# Changing a minibinder against a Saprospiraceae PepSY-like protein

The target is a beta-lactamase-inhibitor-like PepSY-like domain-containing protein from Saprospiraceae.

Target sequence: MQDFFVPNDILRVFRGLYPNVDLCQVEWSWEVPGKIYEADFELNGHEYEVEITVTGHHLLTEIEGPEAPKSVRDVLAELYPDHSVDACTWVHYSNGDLSFEFELTSAKDGREFEVHLREDGQFLLEGIDL

Starting binder sequence: MSEDKRKDLKILKQQIAQKRASNKNSKKIQEEIQEIEKIFEELLESEDDNLDLIVELAEKLAQ

Modelled complex:
Amino acid sequence: MQDFFVPNDILRVFRGLYPNVDLCQVEWSWEVPGKIYEADFELNGHEYEVEITVTGHHLLTEIEGPEAPKSVRDVLAELYPDHSVDACTWVHYSNGDLSFEFELTSAKDGREFEVHLREDGQFLLEGIDL
Amino acid sequence: MSEDKRKDLKILKQQIAQKRASNKNSKKIQEEIQEIEKIFEELLESEDDNLDLIVELAEKLAQ
């Protein structure tokens, strides 16, 4: 069972989003200590991370496992031709927007970093800029 | 600002970038995002944790 306290109000928000997920299978932690909860679980072989504020607002859900659409992968390859893609995460924002987080490794020097692209392939940000 | 605080603010940076990109044609929304970015940069430079402000900004950006 979980050893991390989650108020019933937060659990109700989560149940509204994922009514078929067994709460016993959900690992809870802080994304931002005391302010933003993170719920981690596996569904259909994919890893989900759900971010909910302490006041019960869903911010976004990250899903690792599915491959990004080819159009997005093609843009990534054009932008970073000498890099390998180590992971892809689908980022579903609560307002319905979608972006993709890629973890990359440079073939030239082995440097690792993250790149975020929009669903339409537009560049959003790079981990170095954080 | 510590690396832990910088990591705690990563979600806001993601939200800001996405909202800005999704609303390129809205001058009103771009001005609102600019104000949010100003507050975000002040949070990054502050020694004090204002986590209530982080929640307020995250919820506003989620709209």

All structures and binding effects here are computed predictions that would need confirming by experiment.

## Trial 1: A62L

Is predicted binding lower or higher after A62L?

Much lower, so the starting design stays. Ala62, in the binder's third helix, rests against target Leu59 and makes a backbone hydrogen bond to target Ser94. With leucine there, the binder cannot be placed reliably on the target. A likely reason is that this spot has room for only a small side chain.

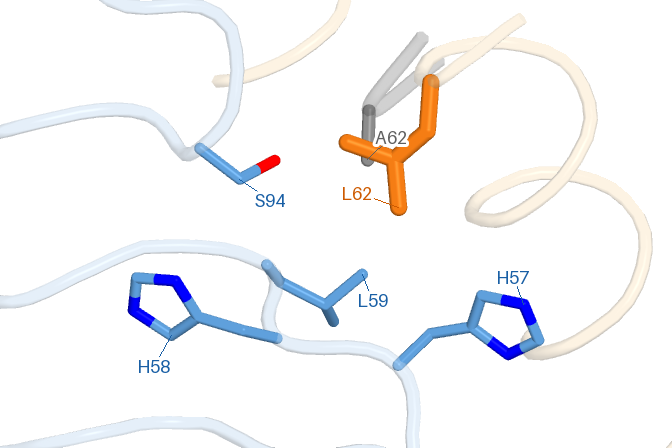
A62L, with the variant overlaid on the earlier pose, showing the old side chain in gray, the new one in orange, and target His57, His58, Leu59 and Ser94 in blue. Here and below, any dashes link polar atoms that lie close in one sampled model; the description keeps to bonds found in a majority of the models.

## Trial 2: E59S

Is the E59S variant predicted to outperform the best design so far?

No, it falls far behind and is dropped. Binder Glu59, in the third helix, hydrogen-bonds to target Thr53, Thr55 and His57. The serine variant has no dependable modelled pose. Serine can also form hydrogen bonds, but it is probably too short to span this polar patch as glutamate does.

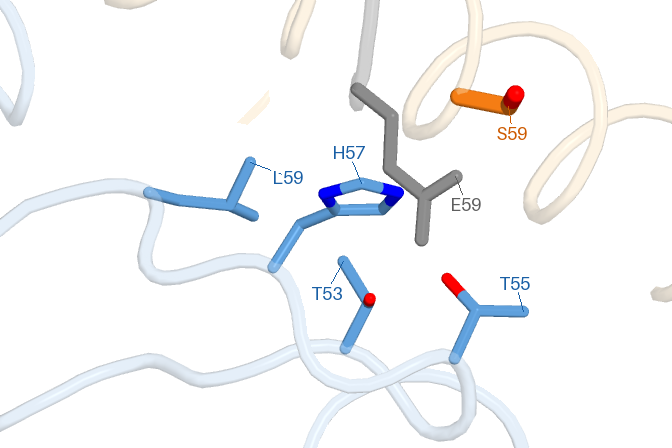
E59S beside target Thr53, Thr55, His57 and Leu59.

## Trial 3: Q14K

What consequence does Q14K have for binding?

Predicted binding becomes much stronger, and the change is carried forward. Gln14, in the binder's first helix, lies against target His116. Lysine keeps that contact and adds salt bridges to target Glu62 and Glu101, while binder Lys10 gives up its own bridge to Glu101. Binder Ile11 and Leu51 also gain contact with target Glu31 and Val32, respectively. The benefit probably comes from placing a positive charge within easy reach of the target's acidic pair.

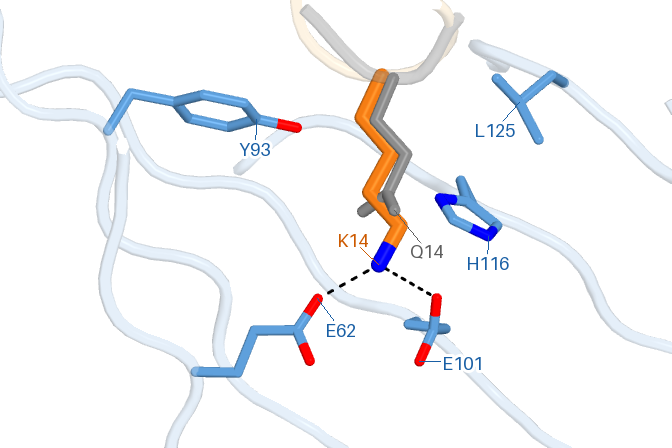
Q14K among target Glu62, Tyr93, Glu101, His116 and Leu125.

## Trial 4: Q18I

Would a Q18I variant be expected to bind better or worse than the best design so far?

Better, so Q18I joins Q14K. Binder Gln18, in the first helix, sits against target Tyr93 and Asp97. Isoleucine retains both and also meets target Arg118, which binder Ala21 no longer touches. A nonpolar side chain may fit well between the tyrosine ring and the arginine's hydrocarbon stem. Along the same helix, binder Asp4, Lys7 and Lys10 gain contacts, while Ile11 loses some.

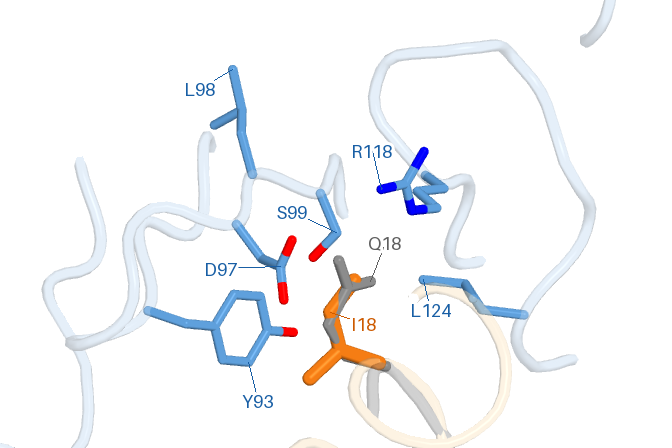
Q18I with target Tyr93, Asp97, Arg118 and Leu124.

## Trial 5: I18T

Does I18T give a better, worse or equivalent binder?

A far worse one, by prediction, so Ile18 stays. Threonine still touches target Tyr93 and Asp97 and even hydrogen-bonds to the tyrosine, but it does not reach Arg118. Binder Lys14 also loses its salt bridge to target Glu101, and binder Gln15 its hydrogen bond to the backbone of target Leu59. The new hydroxyl apparently cannot repay these losses and the smaller nonpolar surface.

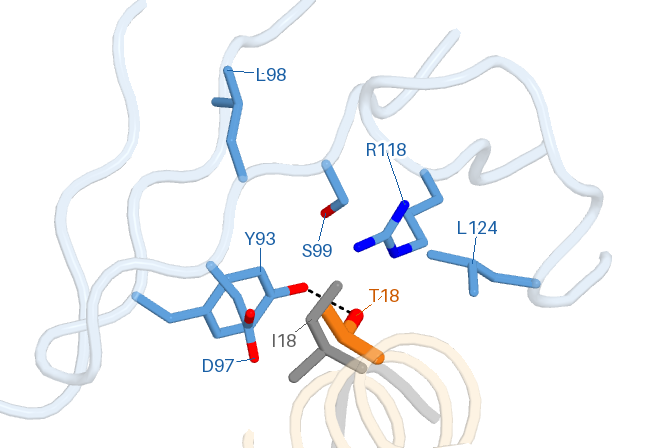
I18T near target Tyr93, Asp97, Arg118 and Leu124.

## Trial 6: D52W

Is D52W likely to make the binder stickier toward the target?

No, it is predicted to be far less sticky, and the change is discarded. Asp52, in the binder's third helix, forms a salt bridge with target Lys35. Tryptophan has no charge to offer and finds no lasting contact. The binder shifts, and its Asp4, Lys7 and Lys10 part from target Pro33, Glu31 and Ile128, respectively. This suggests that the charge pair helps hold the whole binder in position.

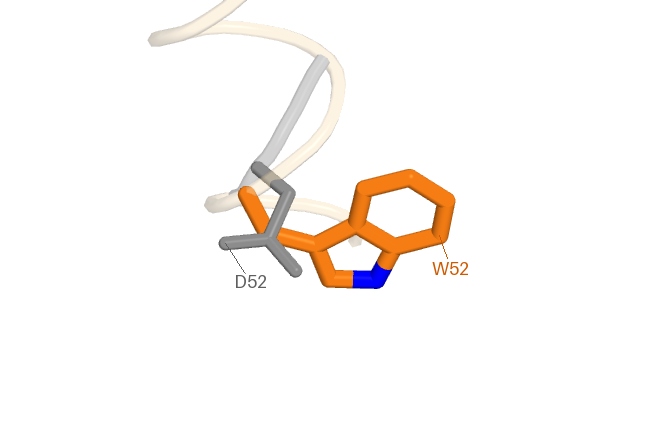
D52W, with the old binder overlaid on the new pose and no target residue near enough to draw.

## Trial 7: A62S

Does A62S raise or lower predicted binding?

Neither; it is essentially the same, and Ala62 is retained. Serine preserves both the contact with target Leu59 and the backbone hydrogen bond to target Ser94. Taken with A62L, this suggests that small size matters more than polarity at this end of the binder.

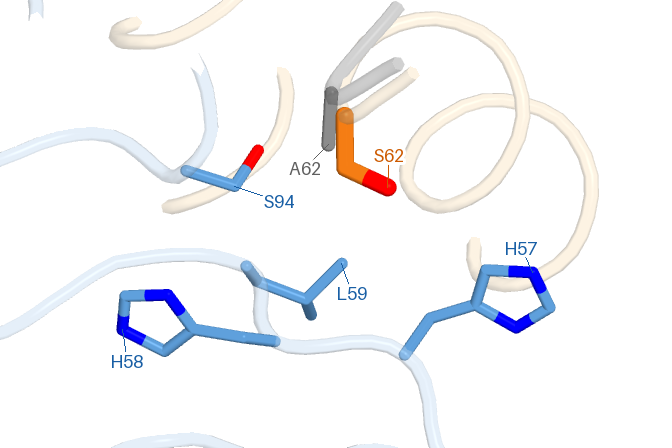
A62S next to target His57, His58, Leu59 and Ser94.

## Trial 8: L9I

Does the L9I variant beat the best design so far in modelled binding?

No, it does far worse, so Leu9 stays. This first-helix leucine only grazes target Leu130, and isoleucine makes no consistent target contact. Its neighbours suffer too: binder Arg6 loses its packing and hydrogen bond with target Leu130, and binder Lys10 leaves target Ile128. Isoleucine branches right beside the backbone, which may disturb this stretch of helix or its packing within the binder.

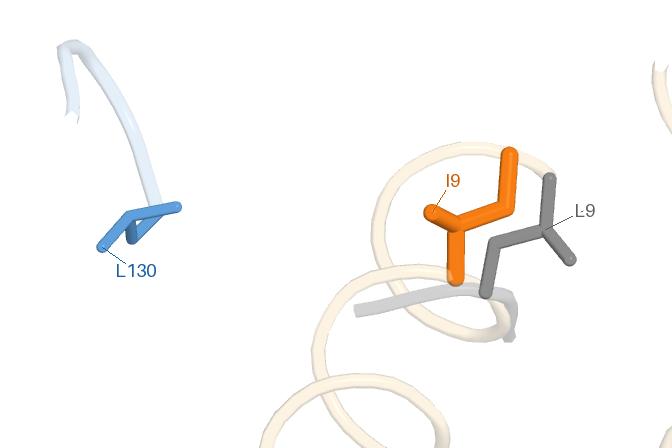
L9I alongside target Leu130.

## Trial 9: K24H

What does K24H do to binding?

Predicted binding is about unchanged, and the change is not kept. Lys24, in the loop after the binder's first helix, hydrogen-bonds to target Gln122, whereas histidine has no regular partner on the target. A bond made by a flexible loop side chain may be worth little, since water can readily replace it.

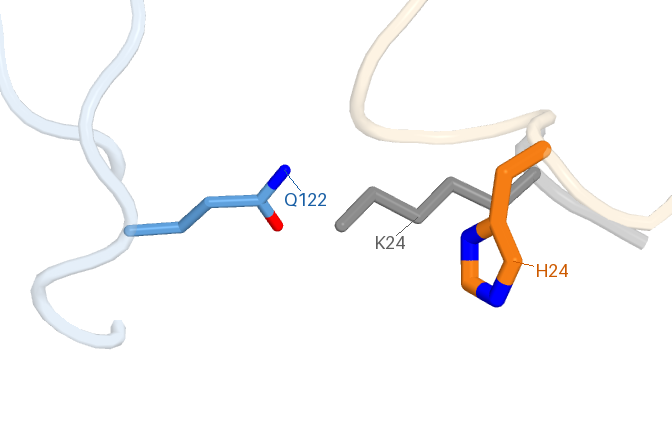
K24H with target Gln122.

## Trial 10: I18E

Should an I18E variant be expected to bind better or worse than the best design so far?

Worse, so isoleucine remains. Glutamate keeps the contacts with target Tyr93, Asp97 and Arg118 and forms a salt bridge with the arginine, but it also brings a negative charge close to Asp97. That repulsion, with the cost of partly burying a charge, plausibly outweighs the bridge. Binder Asp4 and Arg6 also let go of target Pro33 and Leu130, although binder Ile11 gains contacts.

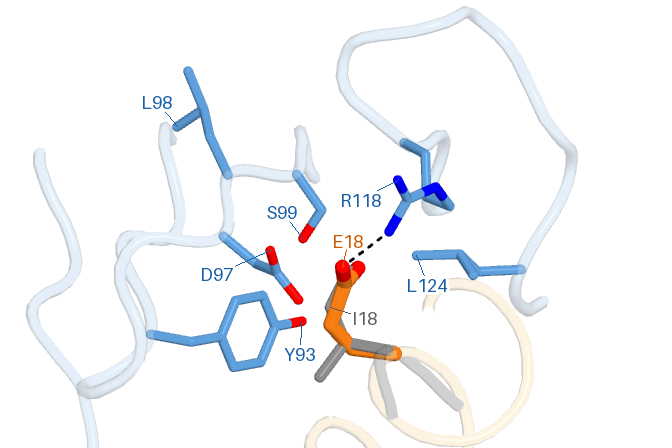
I18E among target Tyr93, Asp97, Arg118 and Leu124.

## Trial 11: K24P

How does K24P rate: better, worse or equivalent?

Equivalent in predicted binding, so Lys24 stays. Proline cannot make lysine's hydrogen bond to target Gln122 and forms no stable contact in its place. With histidine and proline both tolerated, this position in the binder's loop appears to contribute little.

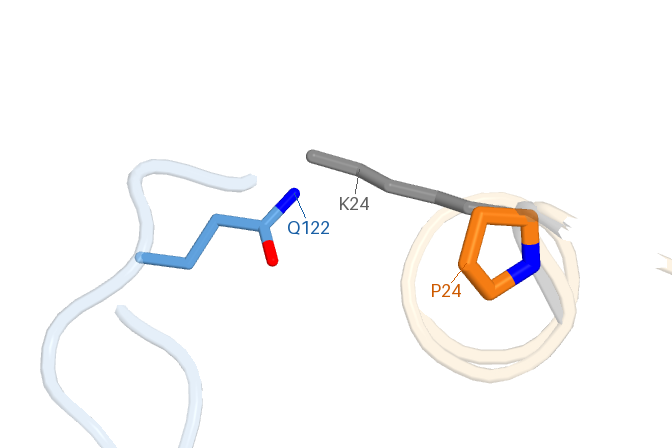
K24P near target Gln122.

## Trial 12: L9V

Is L9V likely to tighten the binder's grip?

No, the modelled grip is much weaker, and Leu9 is kept. Valine loses leucine's light touch on target Leu130. As with isoleucine, binder Arg6 separates from target Leu130 and binder Lys10 from target Ile128, and new contacts between Lys10 and target Asp129 do not compensate. Both replacements are beta-branched and less suited to helices than leucine, so shape probably matters here beyond simply being nonpolar.

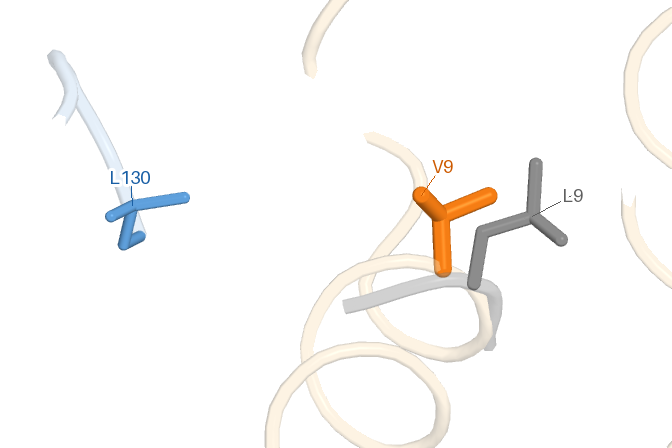
L9V beside target Leu130.

## Trial 13: K10W

Is computed binding lower or higher after K10W?

Far lower, and the change is dropped. In the best design so far, Lys10 of the first helix lies along target Ile128 and Leu130. Tryptophan settles against target Leu125 and Gly127 instead, and the binder moves, taking its Asp4 off target Pro33 and its Arg6 off target Leu130. The bulky ring seems to fit only at the expense of surrounding contacts.

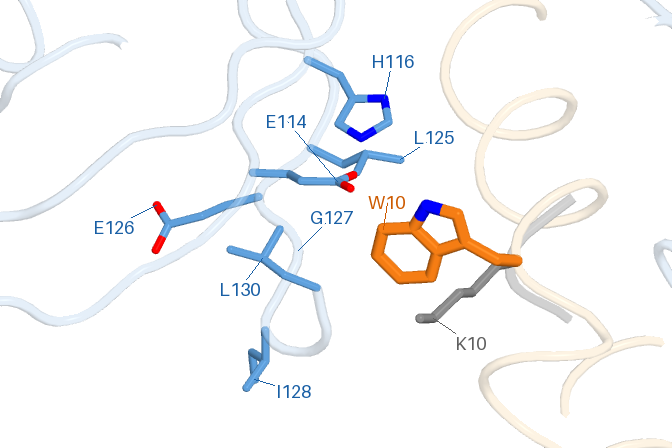
K10W with target Glu114, His116, Leu125, Gly127, Ile128 and Leu130.

## Trial 14: D8A

Is the D8A variant expected to outperform the best design so far?

Yes, predicted binding improves, and D8A is carried forward. Asp8, in the binder's first helix, presses against target Val32, while alanine only brushes it. No new contact explains the gain. Plausibly, it helps to remove a charge from beside a nonpolar surface, and alanine also favors helix formation more than aspartate does.

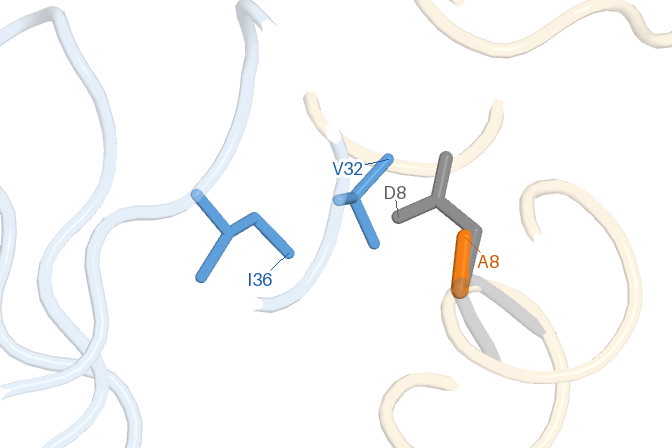
D8A next to target Val32 and Ile36.

## Trial 15: A58L

What effect does A58L have on binding?

Essentially none is predicted, so Ala58 remains. Either side chain at this third-helix position rests on target Leu59. With leucine, binder Asp4 and Ile11 gain contacts with target Val32 and Leu60, while binder Leu51 and Val55 lose some of theirs. The extra bulk seems to be absorbed through a roughly even trade.

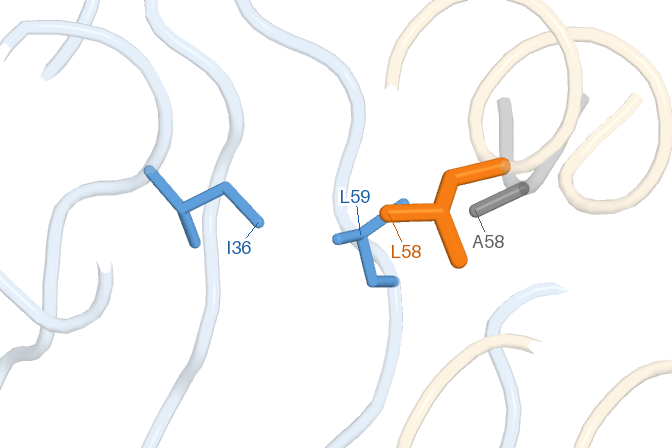
A58L alongside target Ile36 and Leu59.

## Trial 16: Q15N

Would a Q15N variant be expected to bind better or worse than the best design so far?

Neither; it is about the same, and Gln15 stays. This first-helix glutamine hydrogen-bonds to the backbone of target Leu59 and leans on target Tyr93. The shorter asparagine only skims target Leu59, Leu60 and Tyr93, while binder Lys13 picks up a contact with target Leu125. The lost interactions may be minor, or the new one may offset them.

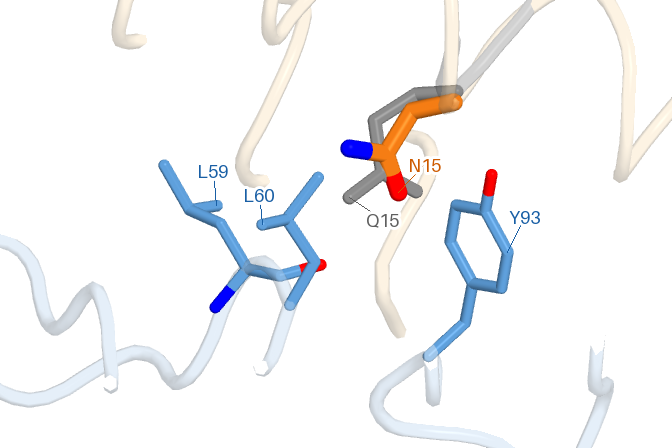
Q15N near target Leu59, Leu60 and Tyr93.

## Q14K, Q18I and D8A together

The best design overall carries Q14K, Q18I and D8A. It is predicted to bind far better than the starting design, and its interface is modelled with confidence.

Final binder sequence: MSEDKRKALKILKKQIAIKRASNKNSKKIQEEIQEIEKIFEELLESEDDNLDLIVELAEKLAQ

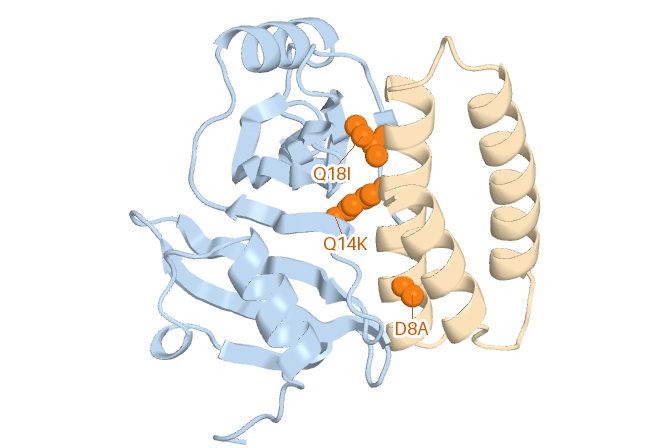
The final complex, with the target in pale blue, the binder in pale orange and the side chains from D8A, Q14K and Q18I as orange spheres.

## What does this target want from a binder?

The predictions favor an interface carried by the binder's first and third helices. On the first, they favor lysine at position 14 to pair with target Glu62 and Glu101, and a nonpolar isoleucine at 18 against target Tyr93, Asp97, Arg118 and Leu124. Position 8 does better with a small, uncharged side chain beside target Val32. Binder Leu9 and Lys10 appear to keep this helix seated by target Ile128 and Leu130.

On the third helix, they favor Asp52 opposite target Lys35, Glu59 reaching the patch of target Thr53, Thr55 and His57, and a small residue, alanine or serine, at 62. Binder positions 15, 24 and 58 tolerate the replacements tried, without gaining from them.

In the binder, the predictions argue against bulky replacements at 10, 52 and 62, beta-branching at 9, a short side chain at 59, and threonine or a negative charge at 18. As position 18 shows, an added hydrogen bond or salt bridge need not improve predicted binding when other contacts are lost or like charges are brought together.